# Problems at a Helical Surface: Designing a Binder for a STAS Domain

The surface to be covered combines greasy helix faces, several positively charged side chains and a loop with an exposed tryptophan. It belongs to the STAS domain-containing protein of *Insolitispirillum peregrinum*, and the binder is a 70-residue miniprotein. All structures and outcomes here are computed, with binding judged by a model's own view of each interface, and nothing has been measured.

Target sequence: MVEINRSGTEIRLTFDRRQTLAEAEQTKDHLMAALSAGDVQTVWLDCMPTDEMDISFLQLLLAARKMGQARGIAVSLTAPATDALADTLARAGLARPGDGGKGWFDSFWAGGQG

Starting binder sequence: MIEKEIEEIAKKYLGLEKLEKKMKLDDGMSIFIFKDKNGNEHIFVMPDSEEGLKDFKKLAKILKDFYKNQ

Modelled complex:
């Protein structure tokens, strides 16, 4: 499940405990809704509650970031990837070199400041 | 063989023309890199298997709305 919180031109999406391929269509719908809302400058992705995820979740977040870039909307993690998200990045080869990555690390996973 | 199917799925649902690079990871996983028509890279990771291909197709159909609205 995804909670949506809006404050001015910022929307915060909070992802629940499980974000796998089984949940991907619902997750996609919430991401699309946030990116399609009027007067949005920033979408914050809070993955702190998520403790079970697969590679599909990573792909959804990257796709949302790319769509935001095309629309002039900043899409950022609320914090650097930790725990379950970091483990998933490592399994996918997307972690920093030295953390199991193959050099495909994207600064997106380091999080941002709002 | 699986590379051709991945290309077909990515082209059909995501509008990504050609698989640019494949890189093998540990544990039977592979990174697949596509370029879009603007030259931007799109990175997908999946098991290099028929099950991984089936999951990728499901995911691509879901991702379609992000790519279609670019």
């Amino acid at each position: 499940m995804v909670e949506i919180n809006r404050s001015g031109t910022e929307i915060r999406l909070t992802f629940d405990r499980r974000q796998t391929l089984a949940e991907a269509e619902q997750t996609k719908d919430h991401l699309m809704a946030a990116l399609s809302a009027g007067d949005v400058q920033t979408v914050w992705l809070d993955c702190m509650p998520t403790d079970e995820m697969d590679i599909s979740f990573l792909q959804l977040l990257l796709a949302a970031r790319k769509m935001g870039q095309a629309r002039g909307i900043a899409v950022s993690l609320t914090a650097p990837a930790t725990d379950a998200l970091a483990d998933t990045l490592a399994r996918a080869g997307l972690a920093r070199p030295g953390d199991g990555g193959k050099g495909w690390f994207d600064s997106f996973w380091a999080g941002g400041q709002g | 063989m699986i590379e051709k199917e991945i290309e077909e799925i990515a082209k059909k649902y995501l509008g990504l023309e050609k698989l640019e690079k494949k890189m093998k990871l540990d544990d039977g996983m592979s990174i697949f890199i596509f370029k879009d028509k603007n030259g931007n890279e799109h990175i997908f990771v999946m098991p290099d298997s028929e099950e991984g291909l089936k999951d990728f197709k499901k995911l691509a159909k879901i991702l379609k709305d992000f790519y279609k609205n670019q």

On the target, Leu21, Ala24, Lys28, Leu31 and Met32 line one helix. Ile55, Gln59, Leu60, Ala63, Lys66 and Met67 offer a second helical patch, and Ala92, Gly93, Lys102 and Trp104 lie at its edge. In the starting model, the binder's three strands cover mainly the edge and part of the second patch, while its helix 2 lies along both helical faces.

Each problem changes the baseline, meaning the best design so far.

## His42Asp

**Problem.** Position 42 is on the binder's strand 3, near target Lys66. What happens when the histidine there becomes aspartate?

**Solution.** The mutant is predicted to bind better, and it becomes the baseline. His42 already rests against target Lys66; Asp42 keeps that contact and adds a salt bridge. The likely reason is charge, since an acid suits a lysine better than a mostly neutral histidine does. Nearby, Ile43 gives up its backbone hydrogen bond to target Gln59 but meets Leu94, and Phe66 reaches Leu60.

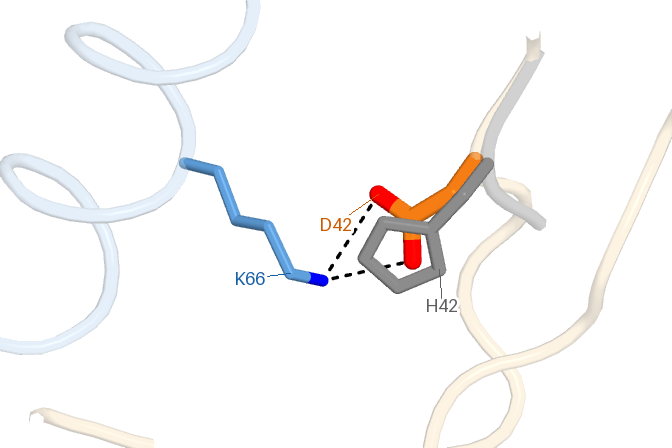
Close-up of His42Asp with target Lys66; the old side chain is gray, the new one orange and the target's residue blue. Each close-up shows one of several predicted models, with close polar atoms joined by dashes; the text counts only contacts that most of the models share.

## Met23Leu/Asp55Ser/Phe66Tyr/Asn69His

**Problem.** Met23 is on strand 1; Asp55, Phe66 and Asn69 are on helix 2. How does the baseline respond to all four replacements together?

**Solution.** This mutant ranks far worse, so the baseline stays. Leu23 loses target Trp104, and Ser55 keeps only a faint touch on Leu21. Tyr66 still meets Lys28, Met32, Ala63, Ala64 and Met67 but no longer reaches Leu31 or Leu60. His69 gains a firmer contact with Met67, which does not rescue the design. One plausible factor is the hydroxyl that tyrosine brings to a greasy pocket, though the four changes cannot be separated.

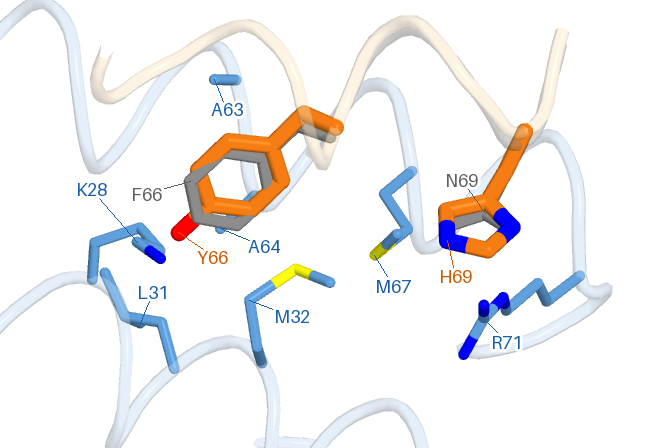
Close-up of Phe66Tyr and Asn69His with target residues including Lys28, Met32, Ala63 and Met67.

## Met23Ile/Gln70Thr

**Problem.** Strand 1 is changed again at position 23, this time to isoleucine, and Gln70 at the chain's end becomes threonine. Does the pair help or hurt?

**Solution.** The pair is predicted to bind more tightly and is carried forward. Ile23 keeps the contact with target Trp104. Thr70 stays against Lys66 and adds Met67, perhaps because its methyl group suits a greasy neighbour. Asn69, itself unchanged, now touches Met67 and hydrogen-bonds to target Arg71, and Ile43 regains its backbone hydrogen bond to Gln59. Which replacement matters more is unknown.

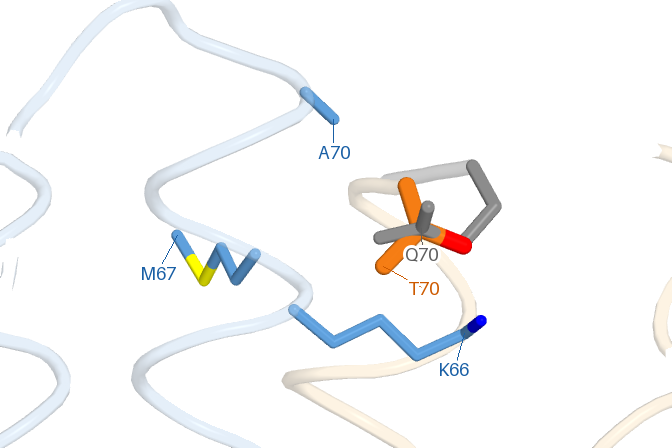
Close-up of Gln70Thr with target Lys66, Met67 and Ala70.

## Ile62Trp/Thr70Glu

**Problem.** Ile62 sits on helix 2, over the target's first helix. What follows when it becomes tryptophan while Thr70 becomes glutamate?

**Solution.** The mutant ranks worse and is set aside. Trp62 holds on to target Ala24, Glu25 and Lys28, and its backbone even gains a hydrogen bond to Lys28. Glu70, by contrast, loses both Lys66 and Met67. Elsewhere, Leu25 leaves Ala92, Ile43 leaves Leu94 and Asp55 leaves Leu21. The bulk of tryptophan may disturb the fit, but the lost contacts at position 70 could matter as much.

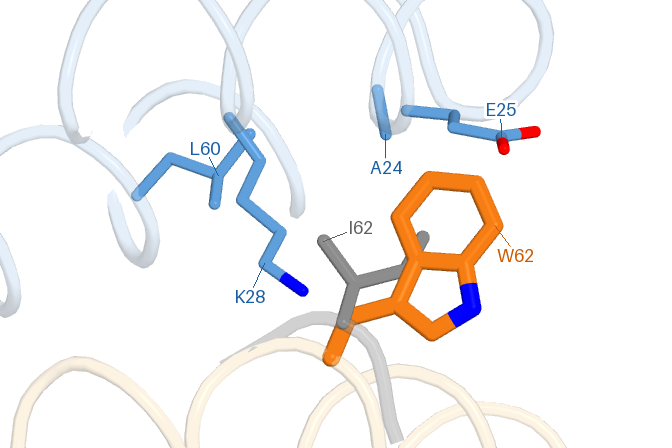
Close-up of Ile62Trp with target Ala24, Glu25, Lys28 and Leu60.

## Phe44Tyr/Asp55Gly/Tyr67Phe/Thr70Tyr

**Problem.** This mutant alters strand 3 at Phe44, helix 2 at Asp55 and Tyr67, and the terminal loop at Thr70. Do larger or greasier side chains pay off here?

**Solution.** It is predicted to bind worse, and the baseline is unchanged. There are local gains: Tyr44 settles on target Gln59, and Phe67 adds Ala63 to Lys66. Against them, Gly55 has no side chain to hold Leu21, Tyr70 loses Met67, and Asn69 gives up both Met67 and its hydrogen bond to Arg71. The bulky ring at position 70 may crowd Asn69, but the set does not isolate it.

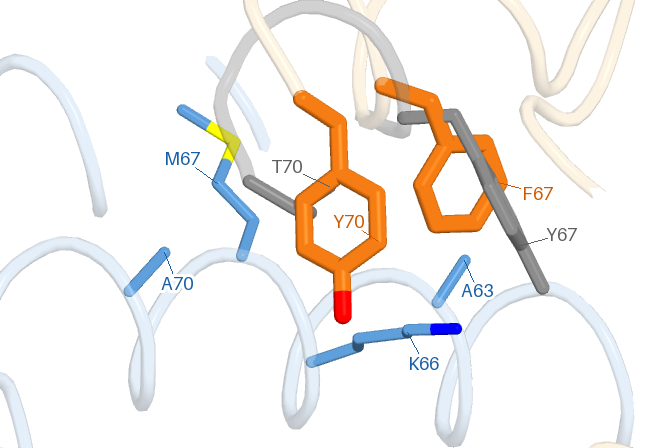
Close-up of Thr70Tyr and Tyr67Phe with target Ala63, Lys66, Met67 and Ala70.

## Asp27Asn/Asn40Asp/Val45Thr

**Problem.** Asp27 is in a loop, while Asn40 and Val45 belong to strand 3. Only Val45 has a steady target contact. What do the three replacements do?

**Solution.** The mutant ranks better and becomes the baseline. The side chain of Asn27 now hydrogen-bonds to the backbone of target Arg91. Thr45 keeps Ile55 and Ala92, and its side chain adds a hydrogen bond to the backbone of Ala92. Small polar groups seem to suit this exposed stretch of backbone. Asp40 touches nothing on the target, and the three changes share the credit. Ile31 also reaches Gly103 and Trp104.

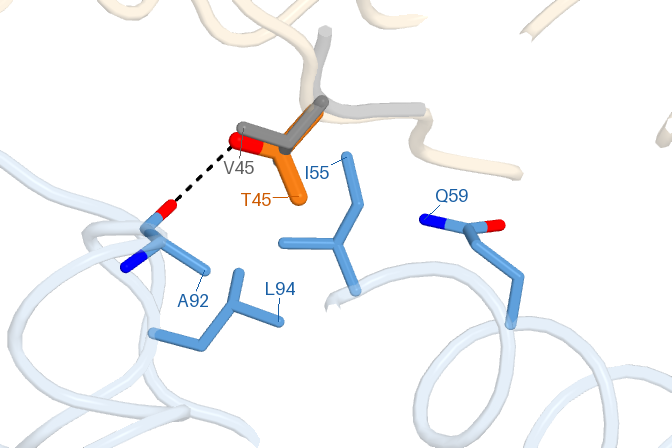
Close-up of Val45Thr with target Ile55, Gln59, Ala92 and Leu94.

## Phe44Trp

**Problem.** Phe44, on strand 3, only brushes target Gln59. Would tryptophan make better use of the position?

**Solution.** The result is about level with the baseline, which stays. Trp44 does rest more firmly on Gln59, and Phe66 and Leu59 pick up Leu35 and Leu21. Yet Asp42 loses its packing against Lys66, Ile31 leaves Gly103 and Ile43 leaves Leu62. Gains and losses appear to cancel, so a larger ring here brings no predicted advantage by itself.

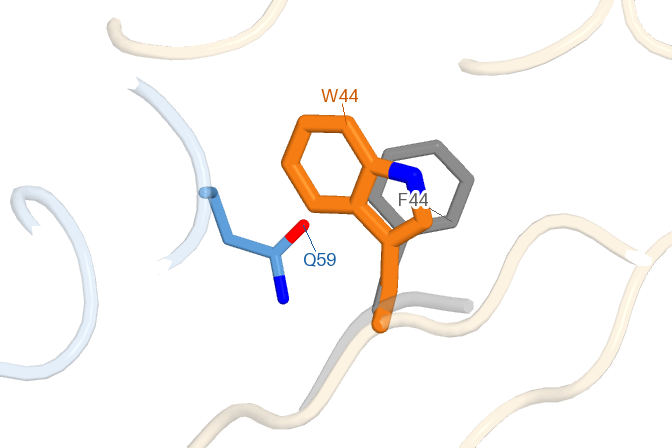
Close-up of Phe44Trp with target Gln59.

## Lys24Ser/Asp36His/Asn69Gln

**Problem.** Lys24 is on strand 1, Asp36 on strand 2 and Asn69 near the end of helix 2. Can these polar residues be exchanged for other polar ones?

**Solution.** Not together: the mutant is predicted to bind more weakly and is dropped. Asp36 forms a salt bridge with target Lys66, which His36 merely grazes. Asn69 touches Met67 and Arg71 and hydrogen-bonds to the latter, whereas Gln69 makes no steady contact. Lys24 had little to lose. The missing negative charge beside Lys66 is a reasonable suspect, alongside the loss at position 69.

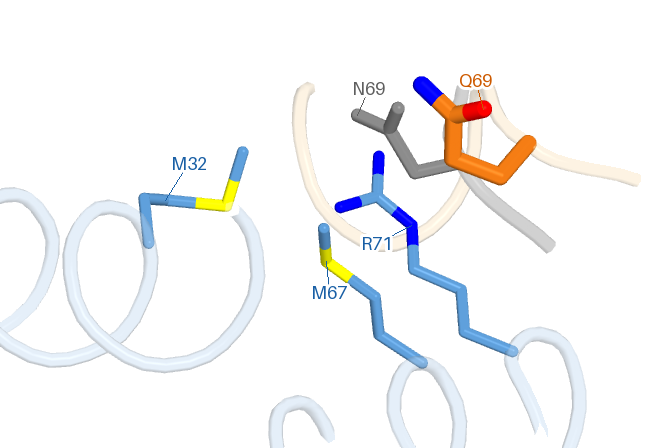
Close-up of Asn69Gln with target Met32, Met67 and Arg71.

## Ser30Ala/Ile43Val

**Problem.** Ser30 on strand 2 faces away from any steady contact; Ile43 on strand 3 touches target Leu62, Leu94 and Trp104. What does trimming both side chains cost?

**Solution.** Almost nothing: the mutant ranks about the same, and the baseline is kept. Val43 retains Trp104 but loses Leu62 and Leu94, while its backbone gains a hydrogen bond to Gln59. That exchange may explain the balance. Ala30, like Ser30, has no steady target contact.

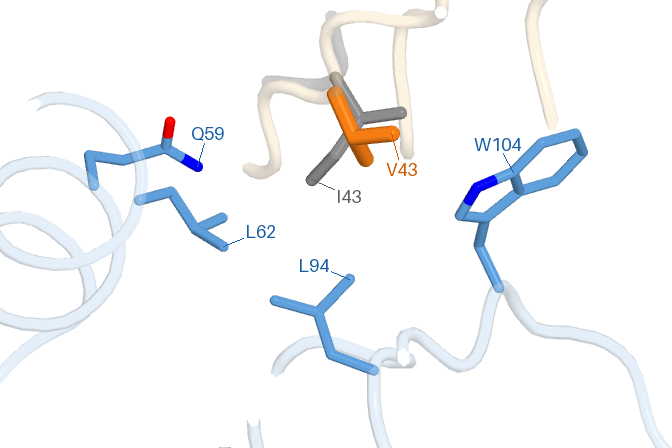
Close-up of Ile43Val with target Gln59, Leu62, Leu94 and Trp104.

## Ile31Val/Asp36Ala/Leu59Asn/Ile62Leu

**Problem.** Two replacements fall on strand 2, at Ile31 and Asp36, and two on helix 2, at Leu59 and Ile62. How much do these side chains matter?

**Solution.** The mutant ranks worse, leaving the baseline in place. Val31 loses target Gly93, Gly103 and Trp104. Ala36 cannot form the salt bridge with Lys66. Asn59 keeps Ser56 but not Gln59, and Leu62 keeps Ala24 and Glu25 but not Lys28. Lost charge pairing and lost greasy surface both fit the result; their shares are unknown.

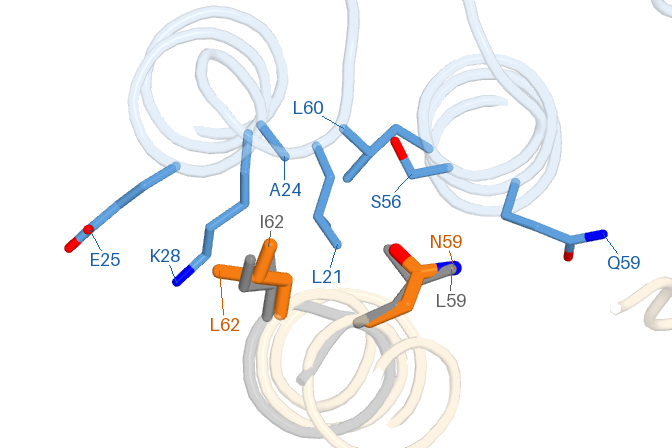
Close-up of Ile62Leu and Leu59Asn with target residues including Leu21, Ala24, Lys28 and Gln59.

## Ile23Val/Lys24Arg/Ile43Phe/Asp65Tyr

**Problem.** Strand 1 changes at positions 23 and 24, strand 3 at 43 and helix 2 at 65. Does extra aromatic bulk improve the baseline?

**Solution.** It is predicted to bind worse, and the baseline remains. Phe43 keeps all three of Ile43's partners, and Val23 sits more firmly on target Trp104. Tyr65 still touches Lys28 and Met32, but the salt bridge between Asp65 and Lys28 is gone. Losing that charge pair is a plausible cause, though Ile31, Glu41 and Asp42 also lose contacts.

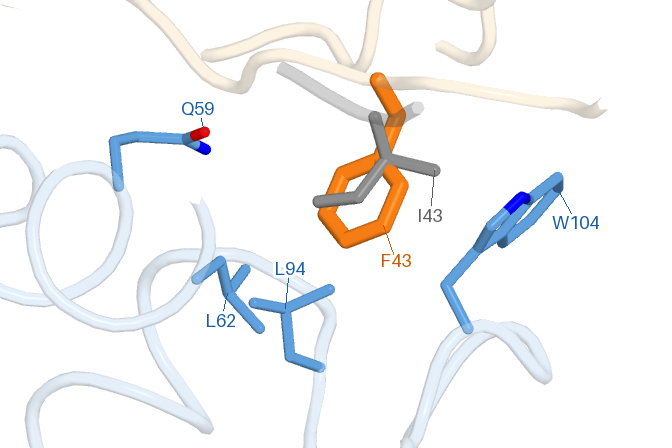
Close-up of Ile43Phe with target Gln59, Leu62, Leu94 and Trp104.

## Leu25Gln/Asp65Gly/Asn69Thr

**Problem.** Leu25 on strand 1 lies against target Lys102, and Asp65 and Asn69 are on helix 2. What if all three are replaced?

**Solution.** The mutant ranks worse and goes no further. Gln25 leaves Lys102 and only skims Gly93. Gly65 has no side chain to pair with Lys28, and Thr69 keeps Met67 but loses Arg71 and its hydrogen bond. Thr70 also drops both its contacts. Fewer polar and charged links probably contribute, with no way to rank the three.

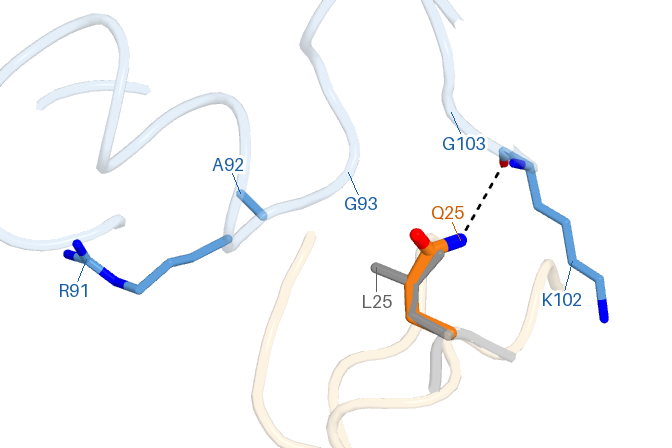
Close-up of Leu25Gln with target Arg91, Ala92, Gly93, Lys102 and Gly103.

## Met29Gln/Ile33Leu

**Problem.** Both positions are on strand 2: Met29 meets target Ile55, and Ile33 meets Trp104. Can a polar chain and a reshaped greasy one stand in?

**Solution.** The pair is predicted to bind more weakly, so the baseline holds. Gln29 abandons Ile55 for a slight touch on Arg91, while Leu33 keeps Trp104. A polar side chain is probably a poor partner for isoleucine, though Leu33 could also contribute.

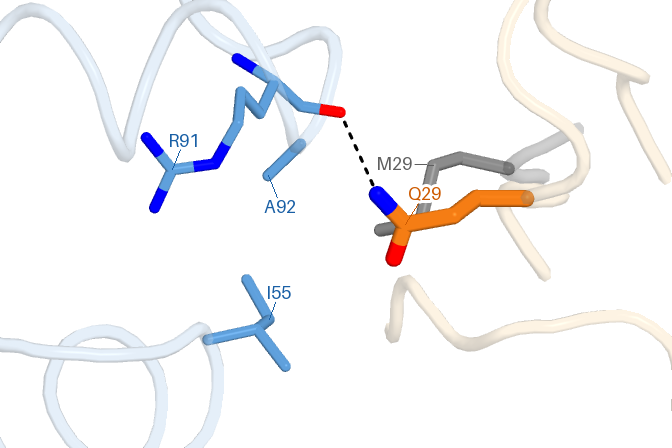
Close-up of Met29Gln with target Ile55, Arg91 and Ala92.

## Leu63Ile/Phe66Asn

**Problem.** Leu63 and Phe66 are neighbours on the face of helix 2, set against the target's helices. What happens when one changes shape and the other turns polar?

**Solution.** This mutant ranks worse, and the baseline survives. Ile63 swaps target Gln59 and Leu60 for Ala63. Asn66 keeps only Ala63 and Met67, giving up Lys28, Leu31, Met32, Leu60 and Ala64. A small polar group cannot fill the greasy space of a phenyl ring, which likely accounts for part of the loss.

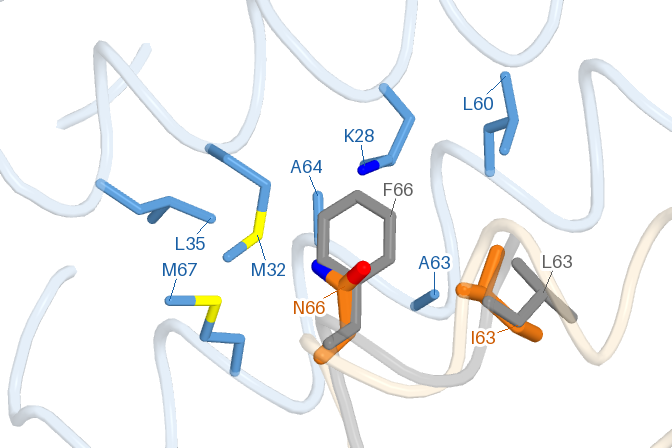
Close-up of Phe66Asn and Leu63Ile with target residues including Lys28, Met32, Leu60 and Met67.

## Asp42Glu

**Problem.** Asp42 pairs with target Lys66. Glutamate has the same charge and one more carbon. Is it an equal substitute?

**Solution.** It ranks worse, and aspartate stays in the baseline. Glu42 keeps both the packing and the salt bridge with Lys66; the only listed loss is Ile43's contact with Leu62. The contacts do not really explain the result, but they show that charge is not the whole story at this position.

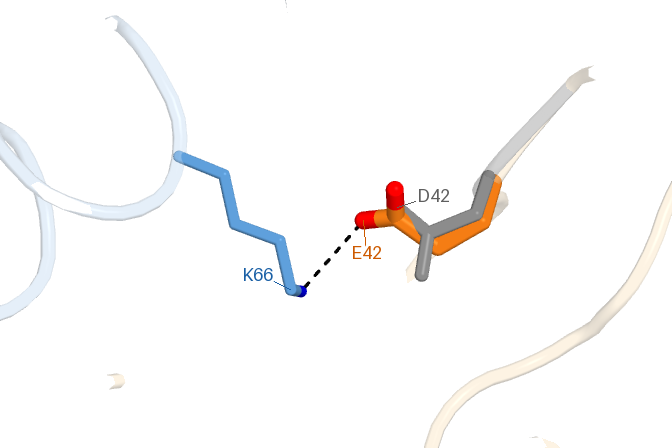
Close-up of Asp42Glu with target Lys66.

## Met1Asp/Met29Tyr/Lys35Leu/Ile43Val

**Problem.** Met1 at the chain's start and Lys35 on strand 2 have no steady target contact. Met29 and Ile43 do. What do the four replacements achieve together?

**Solution.** The mutant is predicted to bind better and replaces the baseline. Tyr29 stays on target Ile55, and Val43 keeps Leu94 and Trp104 while losing Leu62. Asp1 and Leu35 still touch nothing. The contacts therefore do not explain the gain, and no single replacement can claim it.

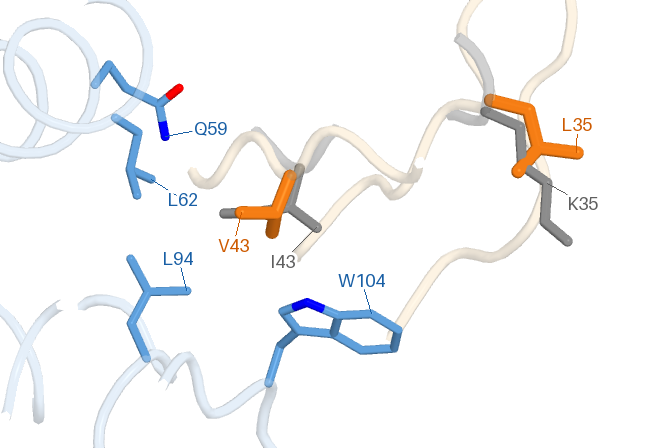
Close-up of Ile43Val and Lys35Leu with target Gln59, Leu62, Leu94 and Trp104.

## The best design

The mutant just described is the best overall, and it ranks far better than the starting design. Its modelled interface is confident.

Final binder sequence: DIEKEIEEIAKKYLGLEKLEKKIKLDNGYSIFIFLDKNGDEDVFTMPDSEEGLKDFKKLAKILKDFYKNT

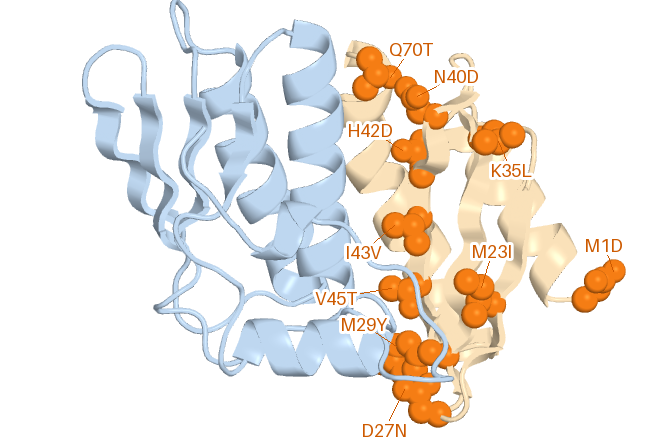
The whole final complex, with the target pale blue, the binder pale orange and the side chains that differ from the start shown as orange spheres.

## What this target wants from a binder

The predictions favor a greasy helix 2. Phe66 fills the space among target Lys28, Leu31, Met32, Leu60, Ala63, Ala64 and Met67, and both tyrosine and asparagine there appear in worse mutants. Leu59, Ile62 and Leu63 extend this face; every mutant changing them ranks worse, though always with other replacements.

Lysines call for acids. Asp42 has the clearest support, since it beats both histidine and glutamate in single replacements. Asp36 also pairs with Lys66, and Asp65 with Lys28; removing either charge coincides with a worse rank, but never in isolation. Asn69 appears worth keeping for its hydrogen bond to Arg71, with the same caution.

At the edge, Asn27 and Thr45 offer side-chain hydrogen bonds to the target's backbone, and they arrive together in a better mutant. Ile31 and Ile33 meet Trp104, where compact greasy chains serve well. Position 43 accepts isoleucine or valine, and position 29 favors a side chain that can rest on Ile55, as methionine and tyrosine do and glutamine does not.

What to avoid, then, is polarity in the greasy patches, the loss of acids facing lysines, and bulk added for its own sake: tryptophan at position 44 gains a contact without improving the rank.